# Mutating a minibinder against a Geoglobus UPF0033 protein

A helix and the neighboring strands form the surface that this 88-residue minibinder covers on its target, a UPF0033 domain-containing protein from Geoglobus. All structures and binding effects here are computed predictions, not experimental findings.

Target sequence: MRVIDLRGQKCMNHILKLEKEFRDAGEVFAAITDDESAIYDIPVWASSKGIEILEIRREGGLLKFLMRK

Starting binder: GLMSLKGFKKLYKQFQNIFNQVLAKAERRAGGDKEARRDIEELKKEKERLIKAYEKAVKANTQEEFEREIQRLRRHWRKILDVYFRLQ

Backbone model:
Amino acid sequence: MRVIDLRGQKCMNHILKLEKEFRDAGEVFAAITDDESAIYDIPVWASSKGIEILEIRREGGLLKFLMRK
Amino acid sequence: GLMSLKGFKKLYKQFQNIFNQVLAKAERRAGGDKEARRDIEELKKEKERLIKAYEKAVKANTQEEFEREIQRLRRHWRKILDVYFRLQ
């Protein structure tokens, strides 16, 4: 499973990186981020793409979003 | 940027799908643990508040009302996730 690393990205930048990299990810992929705003931003992005969020986990200072195209 | 009503409904559907999975997982993992059961009751209360904020936002008569109820919905979404993260 591909894991897209969004650490160090903020606001629009983490969405831009996610948009660029999800295209070559498999049907199921993950994103990790250190930006708490992602609990709003990634669901907005996923909704616009018809991507299903399967799970959201917090591990230390990171959020992990498991997604399916 | 201001969120459209159509975009907001799509976002809410995503939140609803995630929340239903969150609650189901919490129910399975809680068993007889009283602390976990209290957290599940908190999740259910926040779900009700999330639904109410959504309904008010959809029925809003002004952009100001719409934005206010979206911010309420975002707060309840954050609380849902905070409780869920404790149950993981």

Each round mutates the best design so far and is judged against it. Only improvements are carried forward.

## Round 1: F85I

Problem: Phe85, on the binder's third helix, rests against target Ile56, Arg57, Arg58 and Leu63. Does F85I push predicted affinity up or down?

Solution: Far down. No reliable bound arrangement emerges. Isoleucine probably cannot span the patch that the flat ring covers.

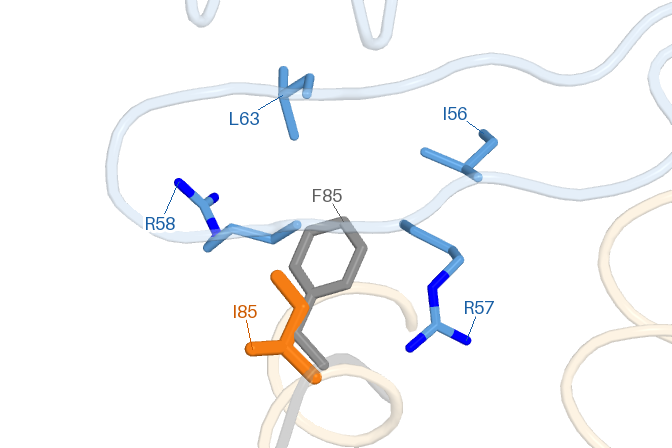
F85I overlaid on the earlier pose, with the old side chain gray, the new one orange, and target Ile56, Arg57, Arg58 and Leu63 blue. Dashes in these pictures mark polar contacts in a single prediction; the discussion ignores those that don't recur across predictions.

## Round 2: F85K

Problem: F85K replaces the same ring with lysine. True or false: predicted binding weakens.

Solution: True, drastically, and the binder's placement is again uncertain. Lysine likely sacrifices the ring's packing while bringing positive charge near two target arginines.

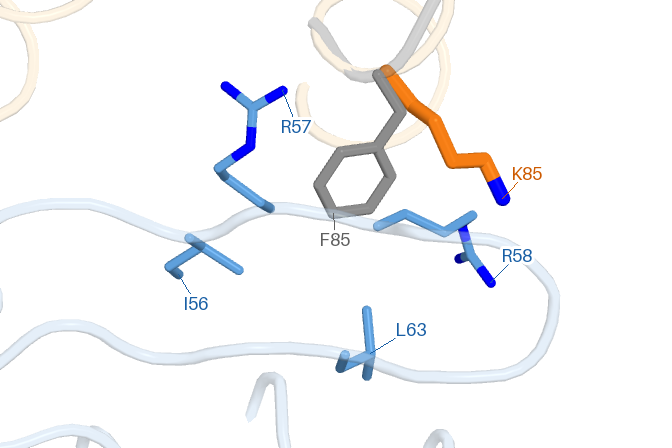
F85K overlaid on the earlier pose, beside target Ile56, Arg57, Arg58 and Leu63.

## Round 3: M3I

Problem: Met3, in a binder loop, grazes target Val44. Does M3I strengthen or weaken the modelled complex?

Solution: Neither, really. Isoleucine finds no lasting contact, and binder Gln88 loses its hydrogen bond to the backbone of target Ile56. Methionine's light touch seems dispensable.

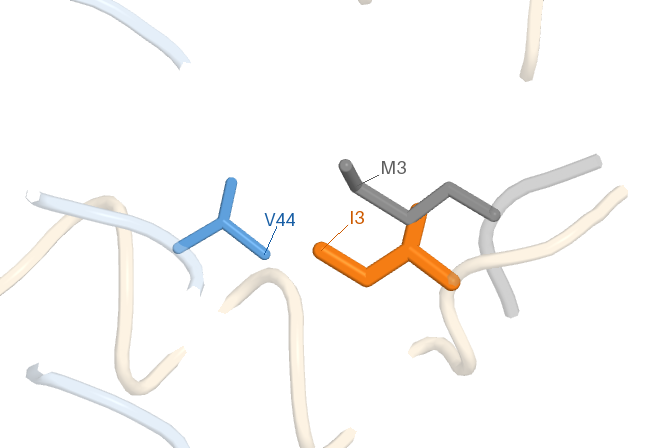
M3I beside target Val44.

## Round 4: F15W

Problem: Phe15, on the binder's first helix, leans on target Pro43. Would you expect F15W to raise or lower predicted affinity?

Solution: It lowers it. Tryptophan only brushes Pro43, suggesting that the larger ring fits poorly here.

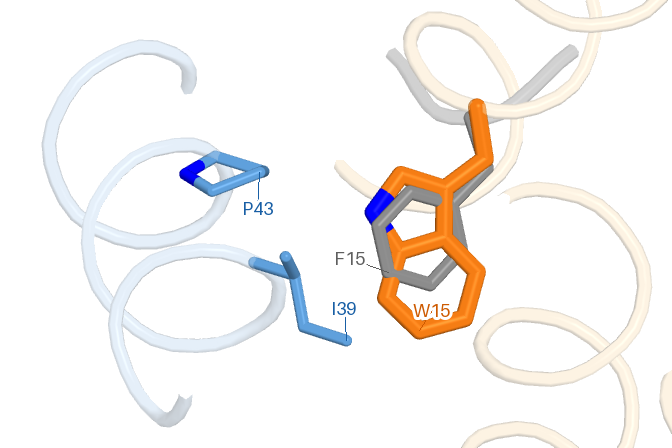
F15W with target Ile39 and Pro43.

## Round 5: I18F

Problem: Ile18, on the binder's first helix, sits against target Ile53 and Ile56. True or false: with I18F, the design is predicted to bind less well.

Solution: True. The ring meets target Glu55 and Ile56, leaving Ile53. Binder Lys25 loses its salt bridge to Glu55, and binder Tyr84 replaces Leu81 against Ile56. The added bulk appears to unsettle its neighbors.

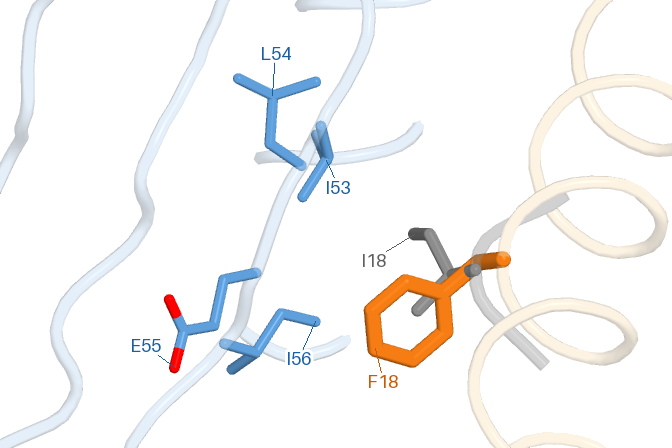
I18F with target Ile53, Leu54, Glu55 and Ile56.

## Round 6: R74P

Problem: Arg74, on the binder's third helix, lies against target Tyr40 and hydrogen-bonds to it through the binder backbone. Does R74P strengthen or weaken the modelled complex?

Solution: It weakens it greatly, leaving no dependable pose. Proline probably distorts the helix, besides removing the long side chain.

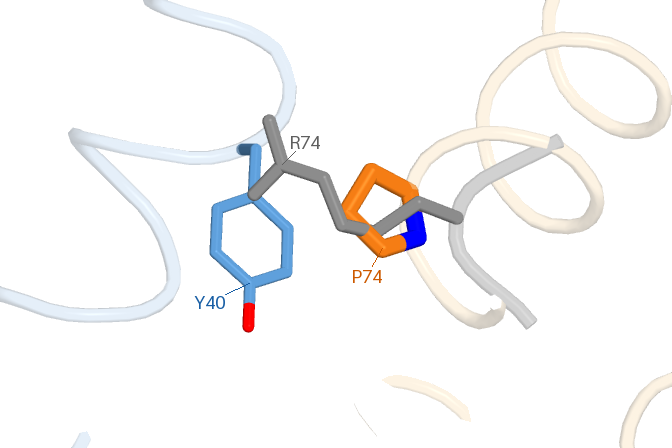
R74P beside target Tyr40.

## Round 7: M3E

Problem: M3E puts glutamate where the binder's loop methionine skims target Val44. Does predicted affinity go up or down?

Solution: Down. Glutamate makes no stable contact, but neither does the tolerated isoleucine. Perhaps a charge is unwelcome beside the nonpolar valine.

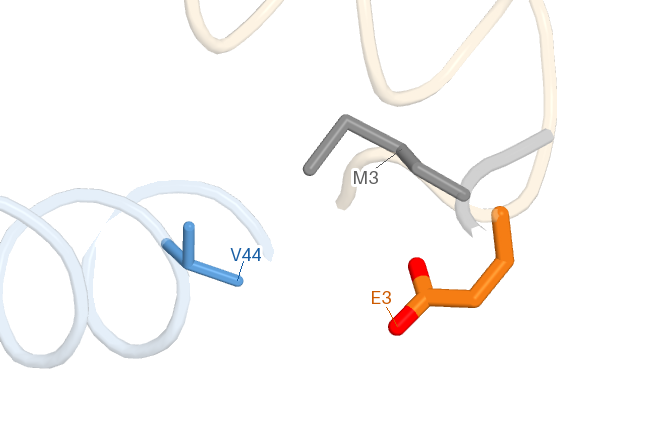
M3E beside target Val44.

## Round 8: Q21Y

Problem: Gln21, on the binder's first helix, lightly touches target Glu52, Ile53 and Leu54. True or false: Q21Y reduces predicted binding.

Solution: False; it stays about level. Tyrosine just reaches target Glu55, so the ring apparently finds room but little to grip.

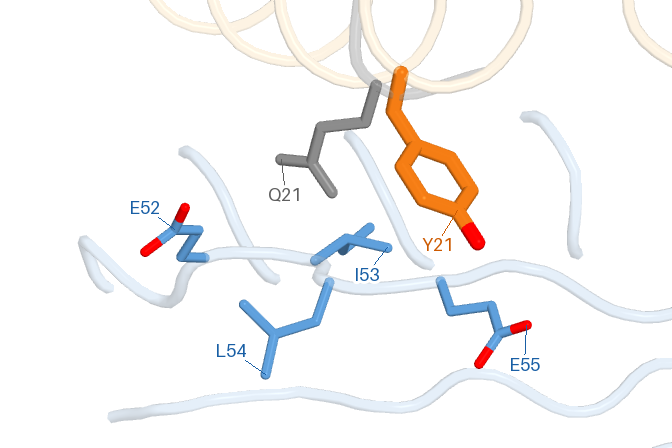
Q21Y with target Glu52, Ile53, Leu54 and Glu55.

## Round 9: L11Y

Problem: Leu11, on the binder's first helix, nestles against target Pro43 and Val44. Is the modelled complex stronger or weaker with L11Y?

Solution: Weaker. Tyrosine keeps both contacts, but binder Gln14 and Phe15 lose their packing against target Ile53 and Pro43, respectively. The ring may wedge the surfaces apart.

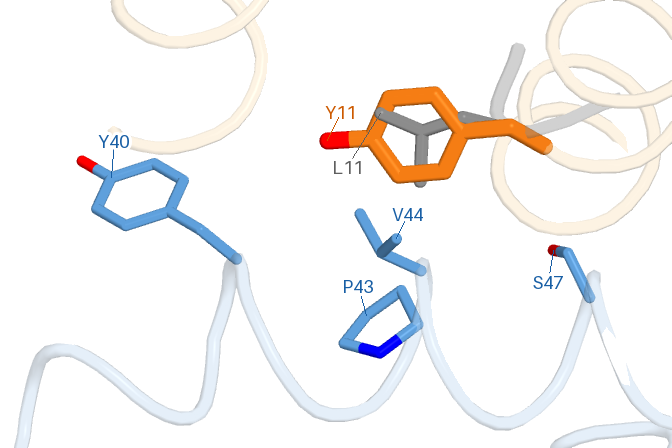
L11Y with target Tyr40, Pro43, Val44 and Ser47.

## Round 10: F15L

Problem: F15L swaps the binder ring resting on target Pro43 for leucine. Which way does predicted affinity move?

Solution: Up, and F15L joins the best design so far. Leucine hardly touches Pro43, so the contacts do not explain the gain. Given tryptophan's result, a smaller nonpolar residue may simply fit more comfortably.

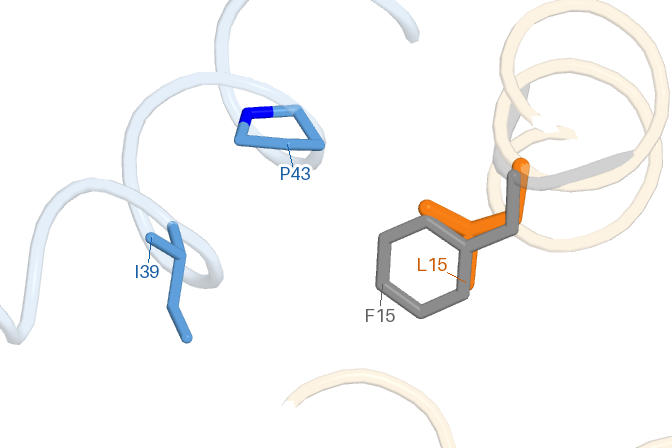
F15L with target Ile39 and Pro43.

## Round 11: L15K

Problem: The binder's new Leu15 only grazes target Pro43. True or false: L15K weakens predicted binding.

Solution: True, by a wide margin, with no trustworthy bound structure. The position is probably sheltered from water, where a charge would be costly.

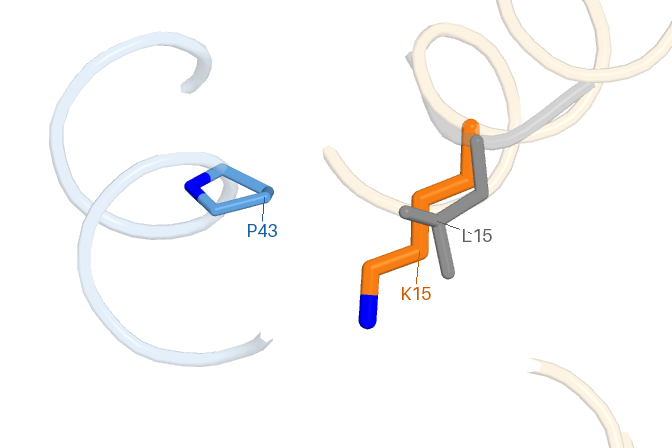
L15K overlaid on the earlier pose, beside target Pro43.

## Round 12: F66R

Problem: Phe66, on the binder's third helix, has no consistent target contact. Does F66R strengthen or weaken the modelled complex?

Solution: It does neither. Arginine also stays clear of the target, which likely explains why such different chemistry matters so little.

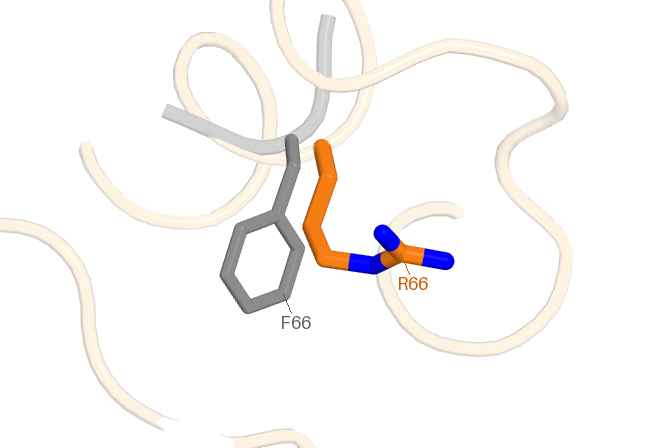
F66R, with no target residue near enough to draw.

## Round 13: Q14N

Problem: Gln14, on the binder's first helix, hydrogen-bonds to the backbone of target Ile51 and Ile53 and presses against Ile53. Does Q14N send predicted affinity up or down?

Solution: Down. Asparagine keeps those bonds and adds one to target Ser47, but loses the Ile53 packing. Glutamine's extra length seems worth more than the added bond.

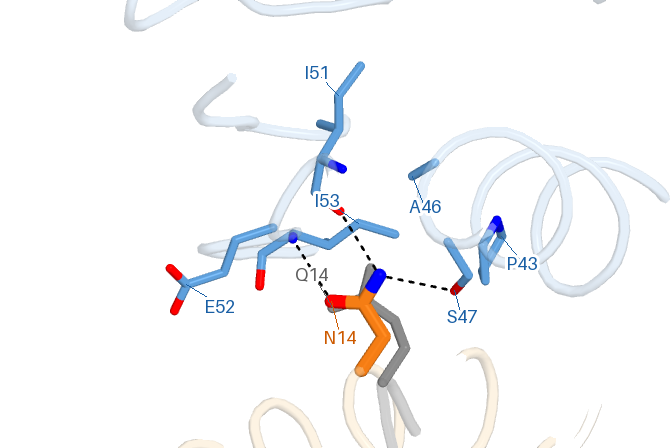
Q14N with target residues including Ser47, Ile51 and Ile53.

## Round 14: R74I

Problem: Binder Arg74 still lies against target Tyr40. True or false: with R74I, the design is expected to bind less well.

Solution: True, far less well. Isoleucine still meets Tyr40, as binder Leu11 now does, but binder Trp77 loses its packing there. Arginine's long chain may help seat that tyrosine against the tryptophan.

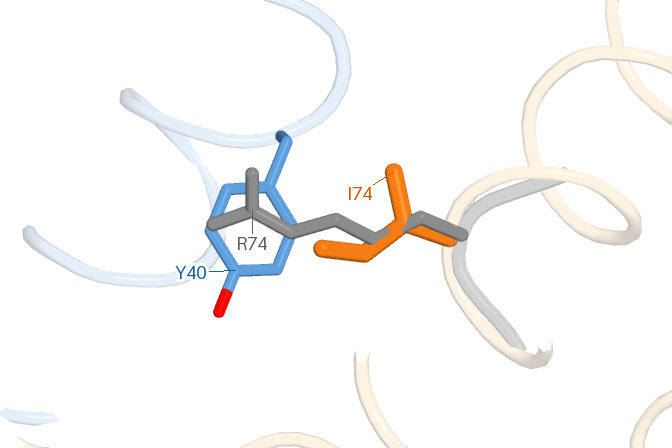
R74I beside target Tyr40.

## Round 15: Q21P

Problem: In the best design so far, Gln21 rests on target Leu54. Does Q21P tighten or loosen the modelled complex?

Solution: It loosens it. Proline holds no target contact. Despite some new contacts elsewhere, binder Lys25 loses its salt bridge to target Glu55, and binder Leu81 leaves target Ile56. A distorted first helix is a plausible cause.

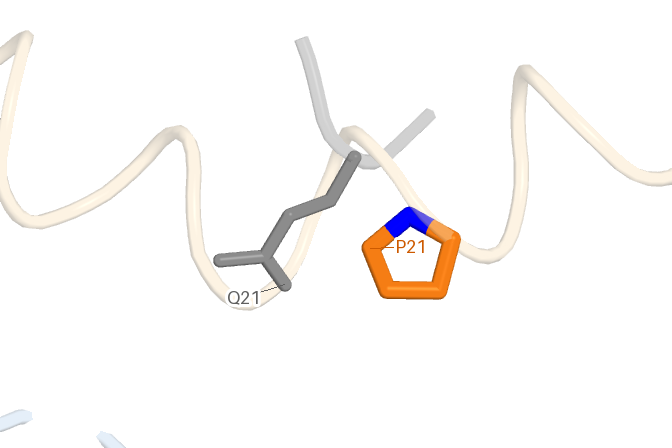
Q21P, with the old binder overlaid on the new pose and no target residue near enough to draw.

## Round 16: Q21N

Problem: Q21N shortens the binder glutamine that rests on target Leu54. Does predicted affinity rise or fall?

Solution: It rises, and Q21N is kept. Asparagine only skims Leu54, and the contacts offer no clear explanation.

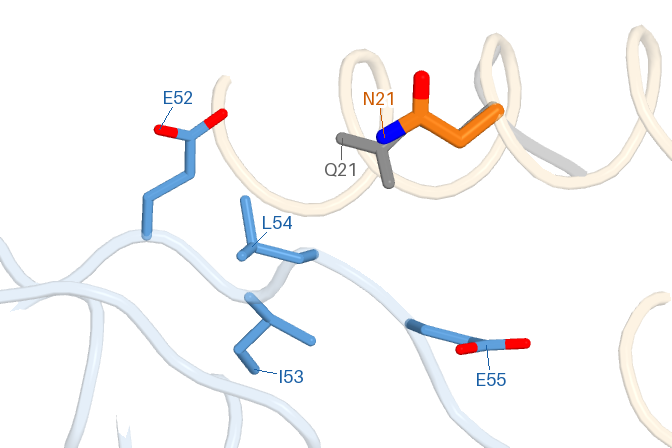
Q21N with target Glu52, Ile53, Leu54 and Glu55.

## The resulting design

The overall best design carries F15L and Q21N and is predicted to bind far better than the starting binder.

Final sequence: GLMSLKGFKKLYKQLQNIFNNVLAKAERRAGGDKEARRDIEELKKEKERLIKAYEKAVKANTQEEFEREIQRLRRHWRKILDVYFRLQ

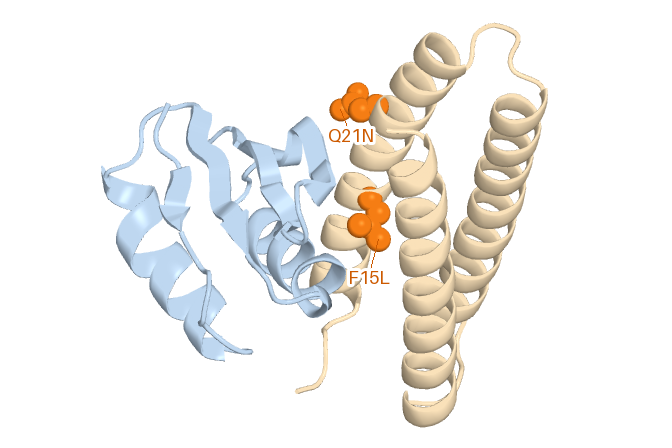
The final complex, with the target pale blue, the binder pale orange, and the F15L and Q21N side chains as orange spheres.

## What this target wants

The predictions favor closely fitted nonpolar packing, supported by hydrogen bonds to the target's backbone. On the binder's first helix, that means aliphatic Leu11 against target Pro43 and Val44, and Ile18 against target Ile53 and Ile56. Binder Gln14 supplies an amide long enough to both bond and pack, while Lys25 pairs with target Glu55.

On the binder's third helix, they favor aromatic Phe85 across target Ile56, Arg57, Arg58 and Leu63, and the long Arg74 against target Tyr40. Binder Trp77, Arg78, Leu81 and the loop residue Gln88 also make contacts, though no mutation tests them.

The predicted gains come from smaller side chains that touch the target lightly: nonpolar leucine at binder position 15 and polar asparagine at 21. The changes to avoid are added aromatic bulk at 11, 15 or 18, lysine at 15 or 85, glutamate at 3, proline at 21 or 74, and shorter side chains at 14, 74 or 85.